# Shaping a minibinder against a bacterial N-acetyltransferase

The target, a bacterial N-acetyltransferase: MKFGNVNIRPFTENDILNKVRWINDCENNKFLHYELPLDEDKTRAWFHKNKDRADRYDAIIEYDRNPVGVIGLLSIVDGRAEYYITLGESRYRGKGIARDASILLLKYAFDELDLLEVYLYTEVDNIPAQKLFEKCGFVKHRLDKNSAVNRGTLVDRFYYSITASEFRENSKGK

The starting 74-residue binder: SKFDFSGLDEEEIQEAMKIVQELIQIVIEALESDDNDDEDREELEELLEILVEMLQALQYPFNQNGGGPIFVVV

Modelled complex:
């Protein structure tokens, strides 16, 4: 799937080293809730065990054919899925890549998978992510206080979602 | 970590996380009450620490498997 210089493609075994490097980079992981550092061998074992699951979609963001991040859907069930994104290459920030990749993922979710709603959680302090989600048409619905742990401390999260109807309405207004 | 949840599948982890999140809310509300003496407060704080460690440990297998909270490096 392509949108200008941005495309998304399925995650493959060849992408594991980049994922591990991106997630382990301290510039990227402030708001990530992984057990750090990620281990390459454990990640590879997980990939092989889980690569054929139908309840998730894991993809690579490419900019001019260069891998720059990960994007995907989790917990695909009953017409709903959780969205995730990490842009791993700092030099590609500020170019609208994450927004364009998110629009491609949402098109896939609503048009190919026939989902009704895509949702996410993000820390209240993750302001850049909130701006991104709102530009993509996600709607902030609630504050979930003390709903996750980051580096041993309870954190508050916002819950966002976008419906298929909202996504299509936004596309008409462009 | 004191807790090892690697034997749970993803659905079991998500259900356990929901339960622990609810327990954390109950304990926080109890700590915010004016009804506590010093011993009750200390016991609630110890329970909260355990629940926080438990929630963090539940997040690890879920997140390490490629899922988890959203992060944007714009």
């Amino acid at each position: 799937m392509k949108f200008g210089n941005v495309n998304i493609r399925p995650f493959t075994e060849n992408d594991i080293l980049n994922k591990v490097r991106w997630i382990n980079d301290c510039e990227n992981n402030k708001f990530l809730h992984y057990e750090l550092p990620l281990d390459e061998d454990k990640t590879r074992a997980w990939f092989h065990k889980n690569k054929d699951r139908a309840d998730r979609y894991d993809a690579i963001i490419e900019y001019d054919r260069n891998p720059v991040g990960v994007i995907g859907l989790l917990s695909i069930v009953d017409g709903r899925a959780e969205y995730y994104i990490t842009l791993g290459e700092s030099r590609y920030r500020g170019k609208g890549i994450a927004r364009d990749a998110s629009i491609l993922l949402l098109k896939y979710a609503f048009d190919e998978l026939d989902l009704l709603e895509v949702y996410l959680y993000t820390e209240v302090d993750n302001i850049p992510a909130q701006k991104l989600f709102e530009k993509c048409g996600f709607v902030k619905h609630r504050l979930d206080k003390n709903s996750a742990v980051n580096r041993g401390t309870l954190v508050d999260r916002f819950y966002y979602s976008i419906t298929a109807s909202e996504f299509r309405e936004n596309s008409k207004g462009k | 970590s004191k807790f090892d949840f690697s034997g749970l599948d993803e659905e079991e982890i998500q259900e356990a996380m929901k339960i622990v999140q609810e327990l954390i809310q109950i304990v926080i509300e109890a700590l915010e009450s004016d009804d506590n003496d010093d011993e009750d407060r200390e016991e609630l704080e110890e329970l909260l620490e355990i629940l926080v460690e438990m929630l963090q440990a539940l997040q690890y297998p879920f997140n390490q498997n490629g899922g988890g909270p959203i992060f944007v490096v714009v």

Two binder helices lay against target residues 145–154, the second continuing toward target H33, W46 and R56. The binder's tail reached a largely hydrophobic region around target Y83, Y84 and F133.

All structures and binding outcomes here were computed, and none was measured. Each mutant was built on the best design so far, called the baseline, and combined several changes, so explanations are inferences. Residues belong to the binder unless marked as the target's.

## The helices and the start of the tail

The first mutant combined E10V, I24F and N65D. E10 had formed a salt bridge with target R53, I24 had touched target L154, and N65 had hydrogen-bonded to target W46 and R56. All told, the mutant was predicted to bind far more weakly. No reliable pose emerged, so removal of the salt bridge is only one possible cause.

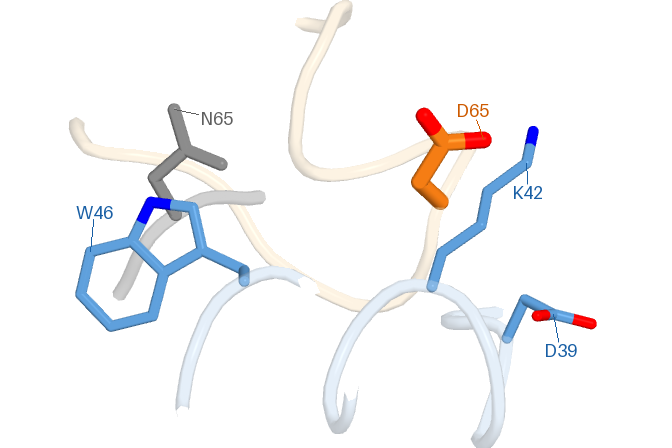
N65D overlaid on the baseline pose, with the old side chain gray, the new one orange, and target D39, K42 and W46 blue. Dashes in these pictures mark polar contacts in a single prediction; the text follows the consensus of the predictions, so the two can differ.

Next came Q59V, G66E, P69W and V74H. Q59, G66 and V74 had hydrogen-bonded to target V149, R56 and G94 respectively, while P69 rested on target H33. This binder fell far short of the baseline in predicted binding. The pose shifted, V59 had no steady partner, and W69 and H74 only grazed the surface. E66's salt bridge with target R56 apparently could not compensate.

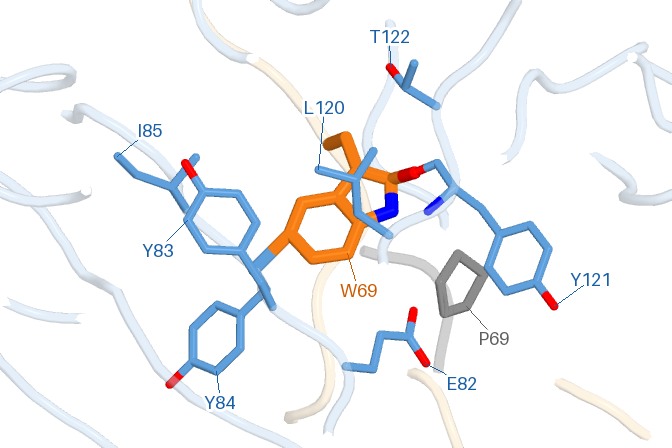
P69W near target E82, Y84 and Y121, with the old binder overlaid on the new pose.

L55I, Y60I and I70V altered residues that had packed against target A148 and V149, target Y34 and E35, and target Y83–I85 and F133, respectively. Predicted affinity fell steeply. Each replacement kept only part of its packing, and two helix hydrogen bonds disappeared, suggesting that hydrophobic character alone did not preserve the fit.

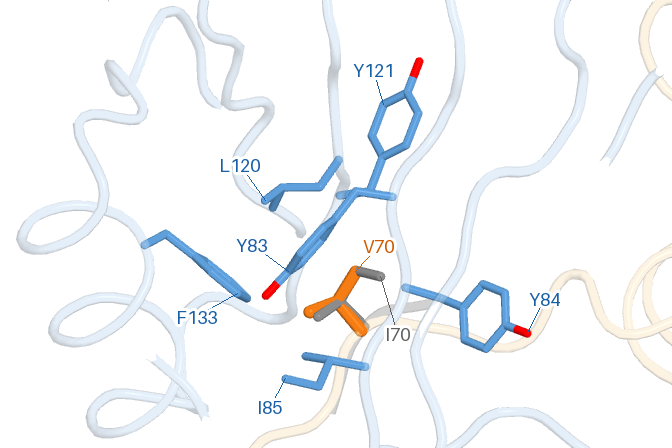
I70V beside target Y83, Y84, I85 and F133.

E10R, Q59E and V74I changed the partners of target R53, V149 and G94. Overall, the mutant was expected to bind more weakly. In a shifted pose, R10 hydrogen-bonded to target S75, E59 kept glutamine's contacts, and I74 merely brushed target A129. Losing the salt bridge and the tail's backbone bond may explain the decline.

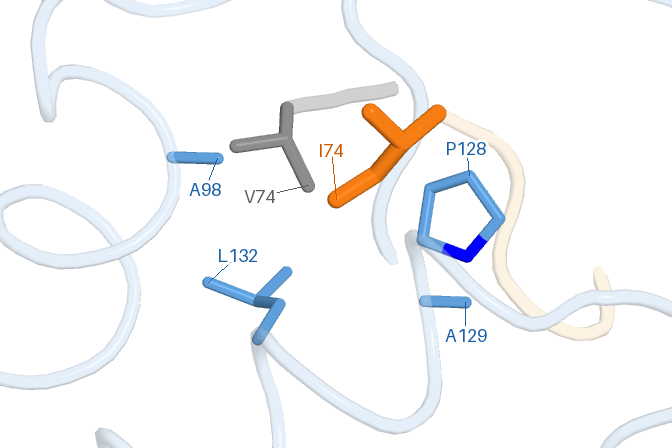
V74I near target P128, A129 and L132, with the old binder overlaid on the new pose.

G66W, V73Q and V74Y followed. G66 and V74 had made backbone hydrogen bonds, and V73 had touched target N28, L87 and R93. This binder roughly matched the baseline in predicted binding and was not kept. W66 retained the bond to target R56 and packed against target F11, K19, W46 and D58, while Q73 and Y74 roughly traded surfaces. I70 left target Y83 and Y84, perhaps offsetting the gains.

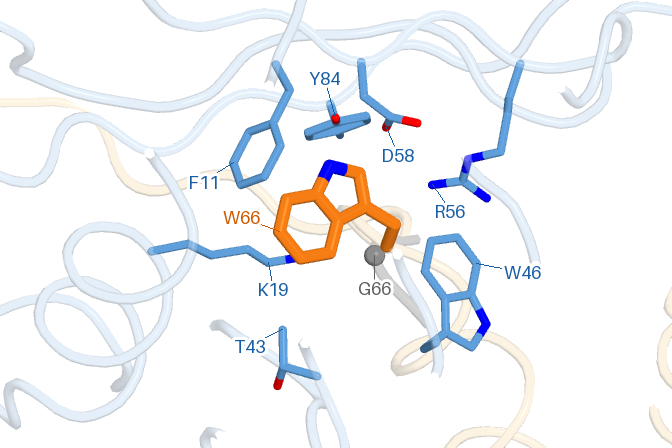
G66W among target F11, K19, W46, R56 and D58.

Q14R, Q21K and Q56L replaced glutamines that had hydrogen-bonded to target S75 and the backbones of target S147 and G152. Computed affinity fell. R14 and K21 kept their bonds, but K21 sat near the positive target R157. Leucine's side chain cannot hydrogen-bond, and the lost link to target G152, along with Q25's to target K145, plausibly contributed.

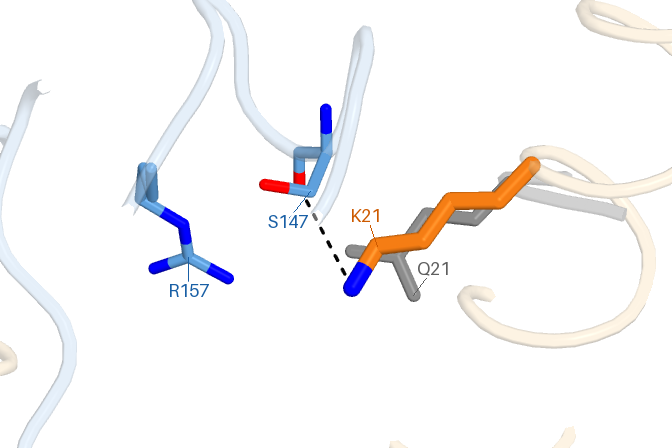
Q21K beside target S147 and R157.

## The tail and the target's strands

Q59Y, F71Y and V72A came together. Q59 had held target A148 and V149, F71 had covered target F31 and L32, and V72 had touched target A129, L132 and F133. In sum, modelled binding was far weaker. Y71 moved to target Y83–I85, A72 lost valine's helix contacts, and Y59 bonded to target R157 instead of V149. The new contacts were apparently poor substitutes.

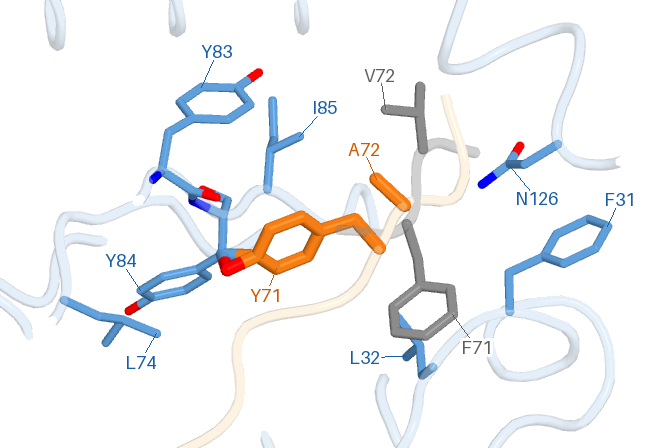
F71Y and V72A with target F31, L32, Y83–I85 and N126.

Another mutant carried Q56E, P69F, F71Q and V73N. Q56 had bonded to target G152, P69 and F71 had lain along target F31–H33, and V73 had touched target N28, L87 and R93. It was predicted to outperform the starting design and became the baseline. E56 bonded to the backbones of target R151 and G152, F69 packed against target L32 and Y34, and N73 touched target R93. Q71 paired its backbone with target I85 and L87, which may have anchored the tail.

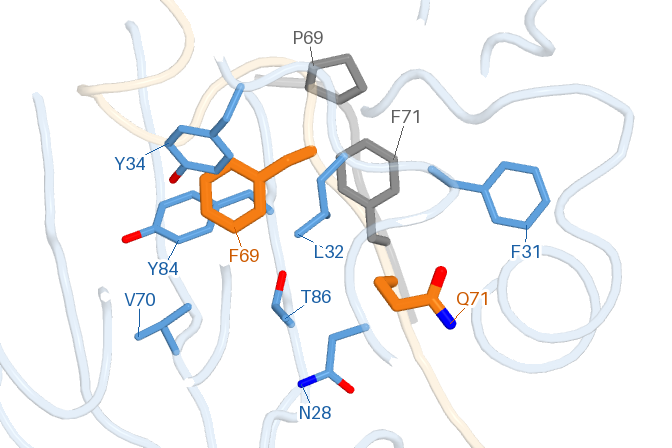
F71Q and P69F near target N28, F31, L32 and Y34.

On that baseline, Q59V, F69Y and N73V altered the residues touching target V149, Y34 and R93, respectively. Predicted affinity dropped sharply. Without a dependable pose, contacts cannot explain this, although valine lacks the amide that glutamine could offer the target's backbone.

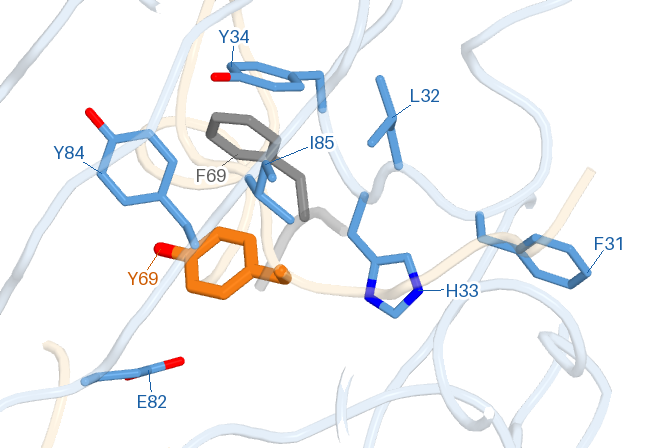
F69Y overlaid on the baseline pose, near target L32, H33, Y34 and Y84.

K18E, P61T and I70G changed two residues without steady target contacts, plus I70, which had packed against target L120 and F133. On balance, the mutant was predicted to bind more strongly, and all three changes were kept. None of the new residues made firm contact, but Y60 gained target H33 and F62 gained target L74. Glycine may have freed the tail, and removing proline may have eased the second helix; the contacts do not settle it.

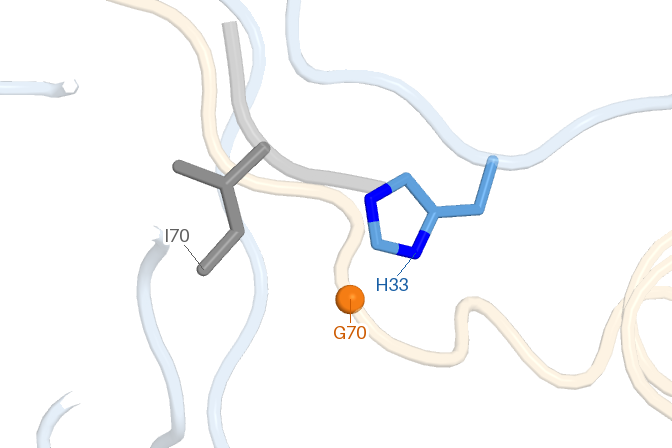
I70G near target H33, with the old binder overlaid on the new pose.

## The helix faces and the target's backbone

I28L, V52R and E56Y were tried next. I28 had touched target N146, V52 had touched target V149 and L154, and E56 had bonded to target G152. This binder trailed the baseline by a wide margin in predicted binding. L28 and R52 kept their packing, and R52 took over the bond that Y56 lost. Elsewhere, Y60 left target H33 and Y34, suggesting that the bulkier residues disturbed the helix's seating.

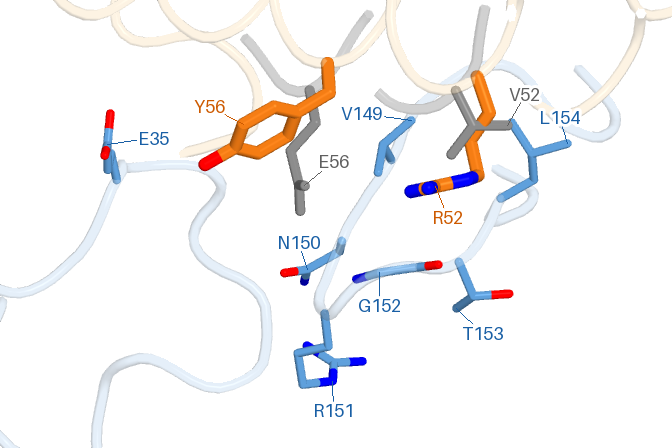
V52R and E56Y beside target V149, G152 and L154.

E56P, N63V and Q71L replaced residues hydrogen-bonded to the backbones of target G152, H33 and I85, respectively. Modelled affinity declined. L71 kept its main-chain bond, whereas P56 and V63 retained only packing. Losing those polar side chains probably hurt, and proline may also have strained the helix.

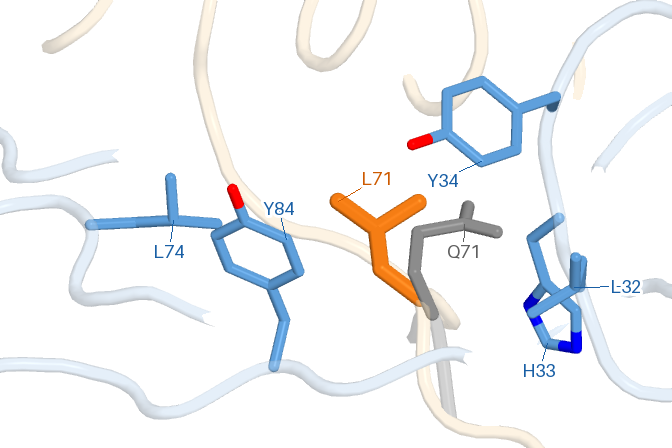
Q71L among target L32, H33, Y34 and Y84.

Q25H, L55I and N73R followed. Q25 had bonded to target K145 and N146, L55 had touched target A148 and V149, and N73 by now paired its backbone with target I85 and L87. Altogether, binding was predicted to weaken. H25 had no steady contact, I55 again missed target A148, and R73 only skimmed the surface. Any of these losses could have contributed.

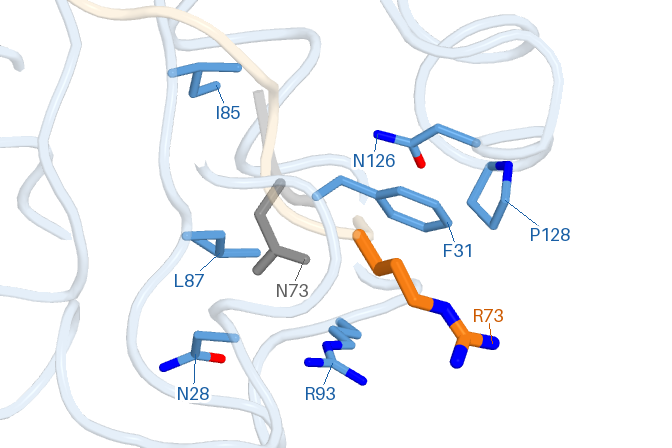
N73R near target N28, I85, L87 and R93.

With Q25L, V52N and G70L, the contacts at stake were Q25's same bonds, V52's packing against target V149 and L154, and G70's faint touch near target H33. The mutant underperformed the baseline in computed binding. L25 lost the bonds, N52 lost target V149, and L70 gained little. N73's backbone pairing also vanished, perhaps because leucine restricted a bend that glycine allowed.

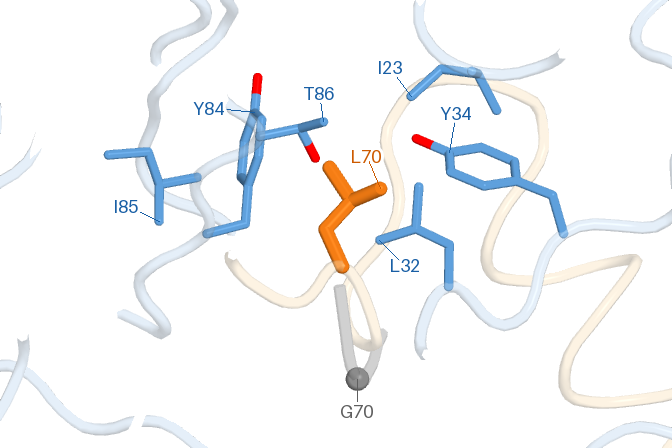
G70L near target L32, I85 and T86, with the old binder overlaid on the new pose.

## The junction of helix and tail

Q21R, Q64D and V72I spanned the interface. Q21 had bonded to target S147, Q64 had only brushed the target, and V72 had packed against target A129 and F133. Predicted affinity rose, making this the baseline. D64 formed a salt bridge with target K42, I72 reached target Y83, Y84, L120 and F133, and F69 gained target F11 and K19. R21 made the same contacts as K21 had, so charge pairing and fuller hydrophobic packing seem the likelier contributors.

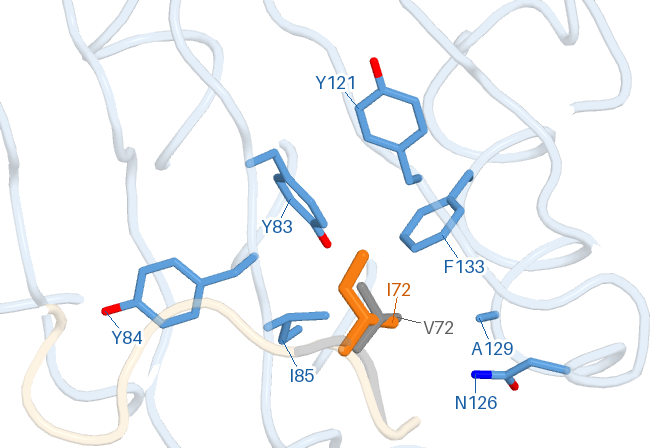
V72I among target Y83, Y84, A129 and F133.

G66D, G67L and G68W replaced glycines whose backbones had bonded to target R56, K19 and Y34. All told, the mutant was expected to bind more weakly. D66 formed salt bridges with target R53 and R56, L67 touched target T43 and W46, and W68 touched target L74. However, D64's salt bridge and F69's contact with target F11 disappeared, suggesting that the added side chains distorted the turn.

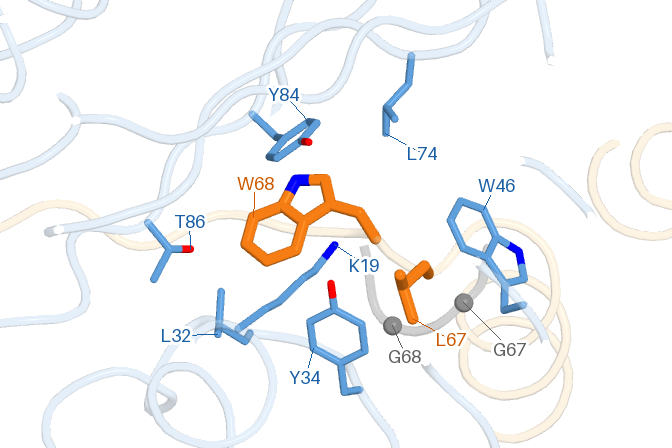
G68W and G67L near target Y34, W46 and L74, with the old binder overlaid on the new pose.

## The whole interface

The best design carried K18E, Q21R, Q56E, P61T, Q64D, P69F, I70G, F71Q, V72I and V73N, and was predicted to bind far more strongly than the start.

Its sequence: SKFDFSGLDEEEIQEAMEIVRELIQIVIEALESDDNDDEDREELEELLEILVEMLEALQYTFNDNGGGFGQINV

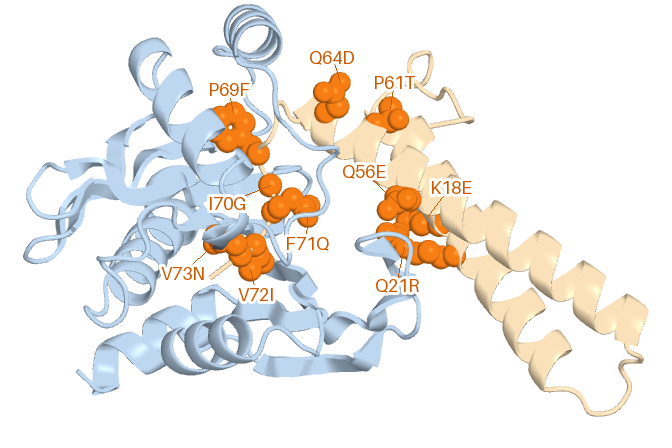
The final complex, with the target pale blue, the binder pale orange, and side chains that differ from the start as orange spheres.

On the helices, the predictions favored hydrophobic I24, I28, V52 and L55 against target residues 146–154, with polar side chains at binder positions 21, 25, 56 and 59 bonding to the target's backbone. They also favored aromatic Y60 and polar N63 beside target H33 and Y34, and acidic E10 and D64 opposite target R53 and K42.

In the tail, they favored a glycine-rich approach, aromatic F69 near target F11 and W46, hydrophobic I72 against target Y83 and F133, and amides at binder positions 71 and 73 beside the target's backbone.

The predictions argued against replacing Q25 or Q59, putting isoleucine at 55, removing the hydrogen bond at 56, or filling positions 66–68 with side chains all at once. No change was tested alone, so these preferences are tentative, but new contacts often failed to help when established ones were lost.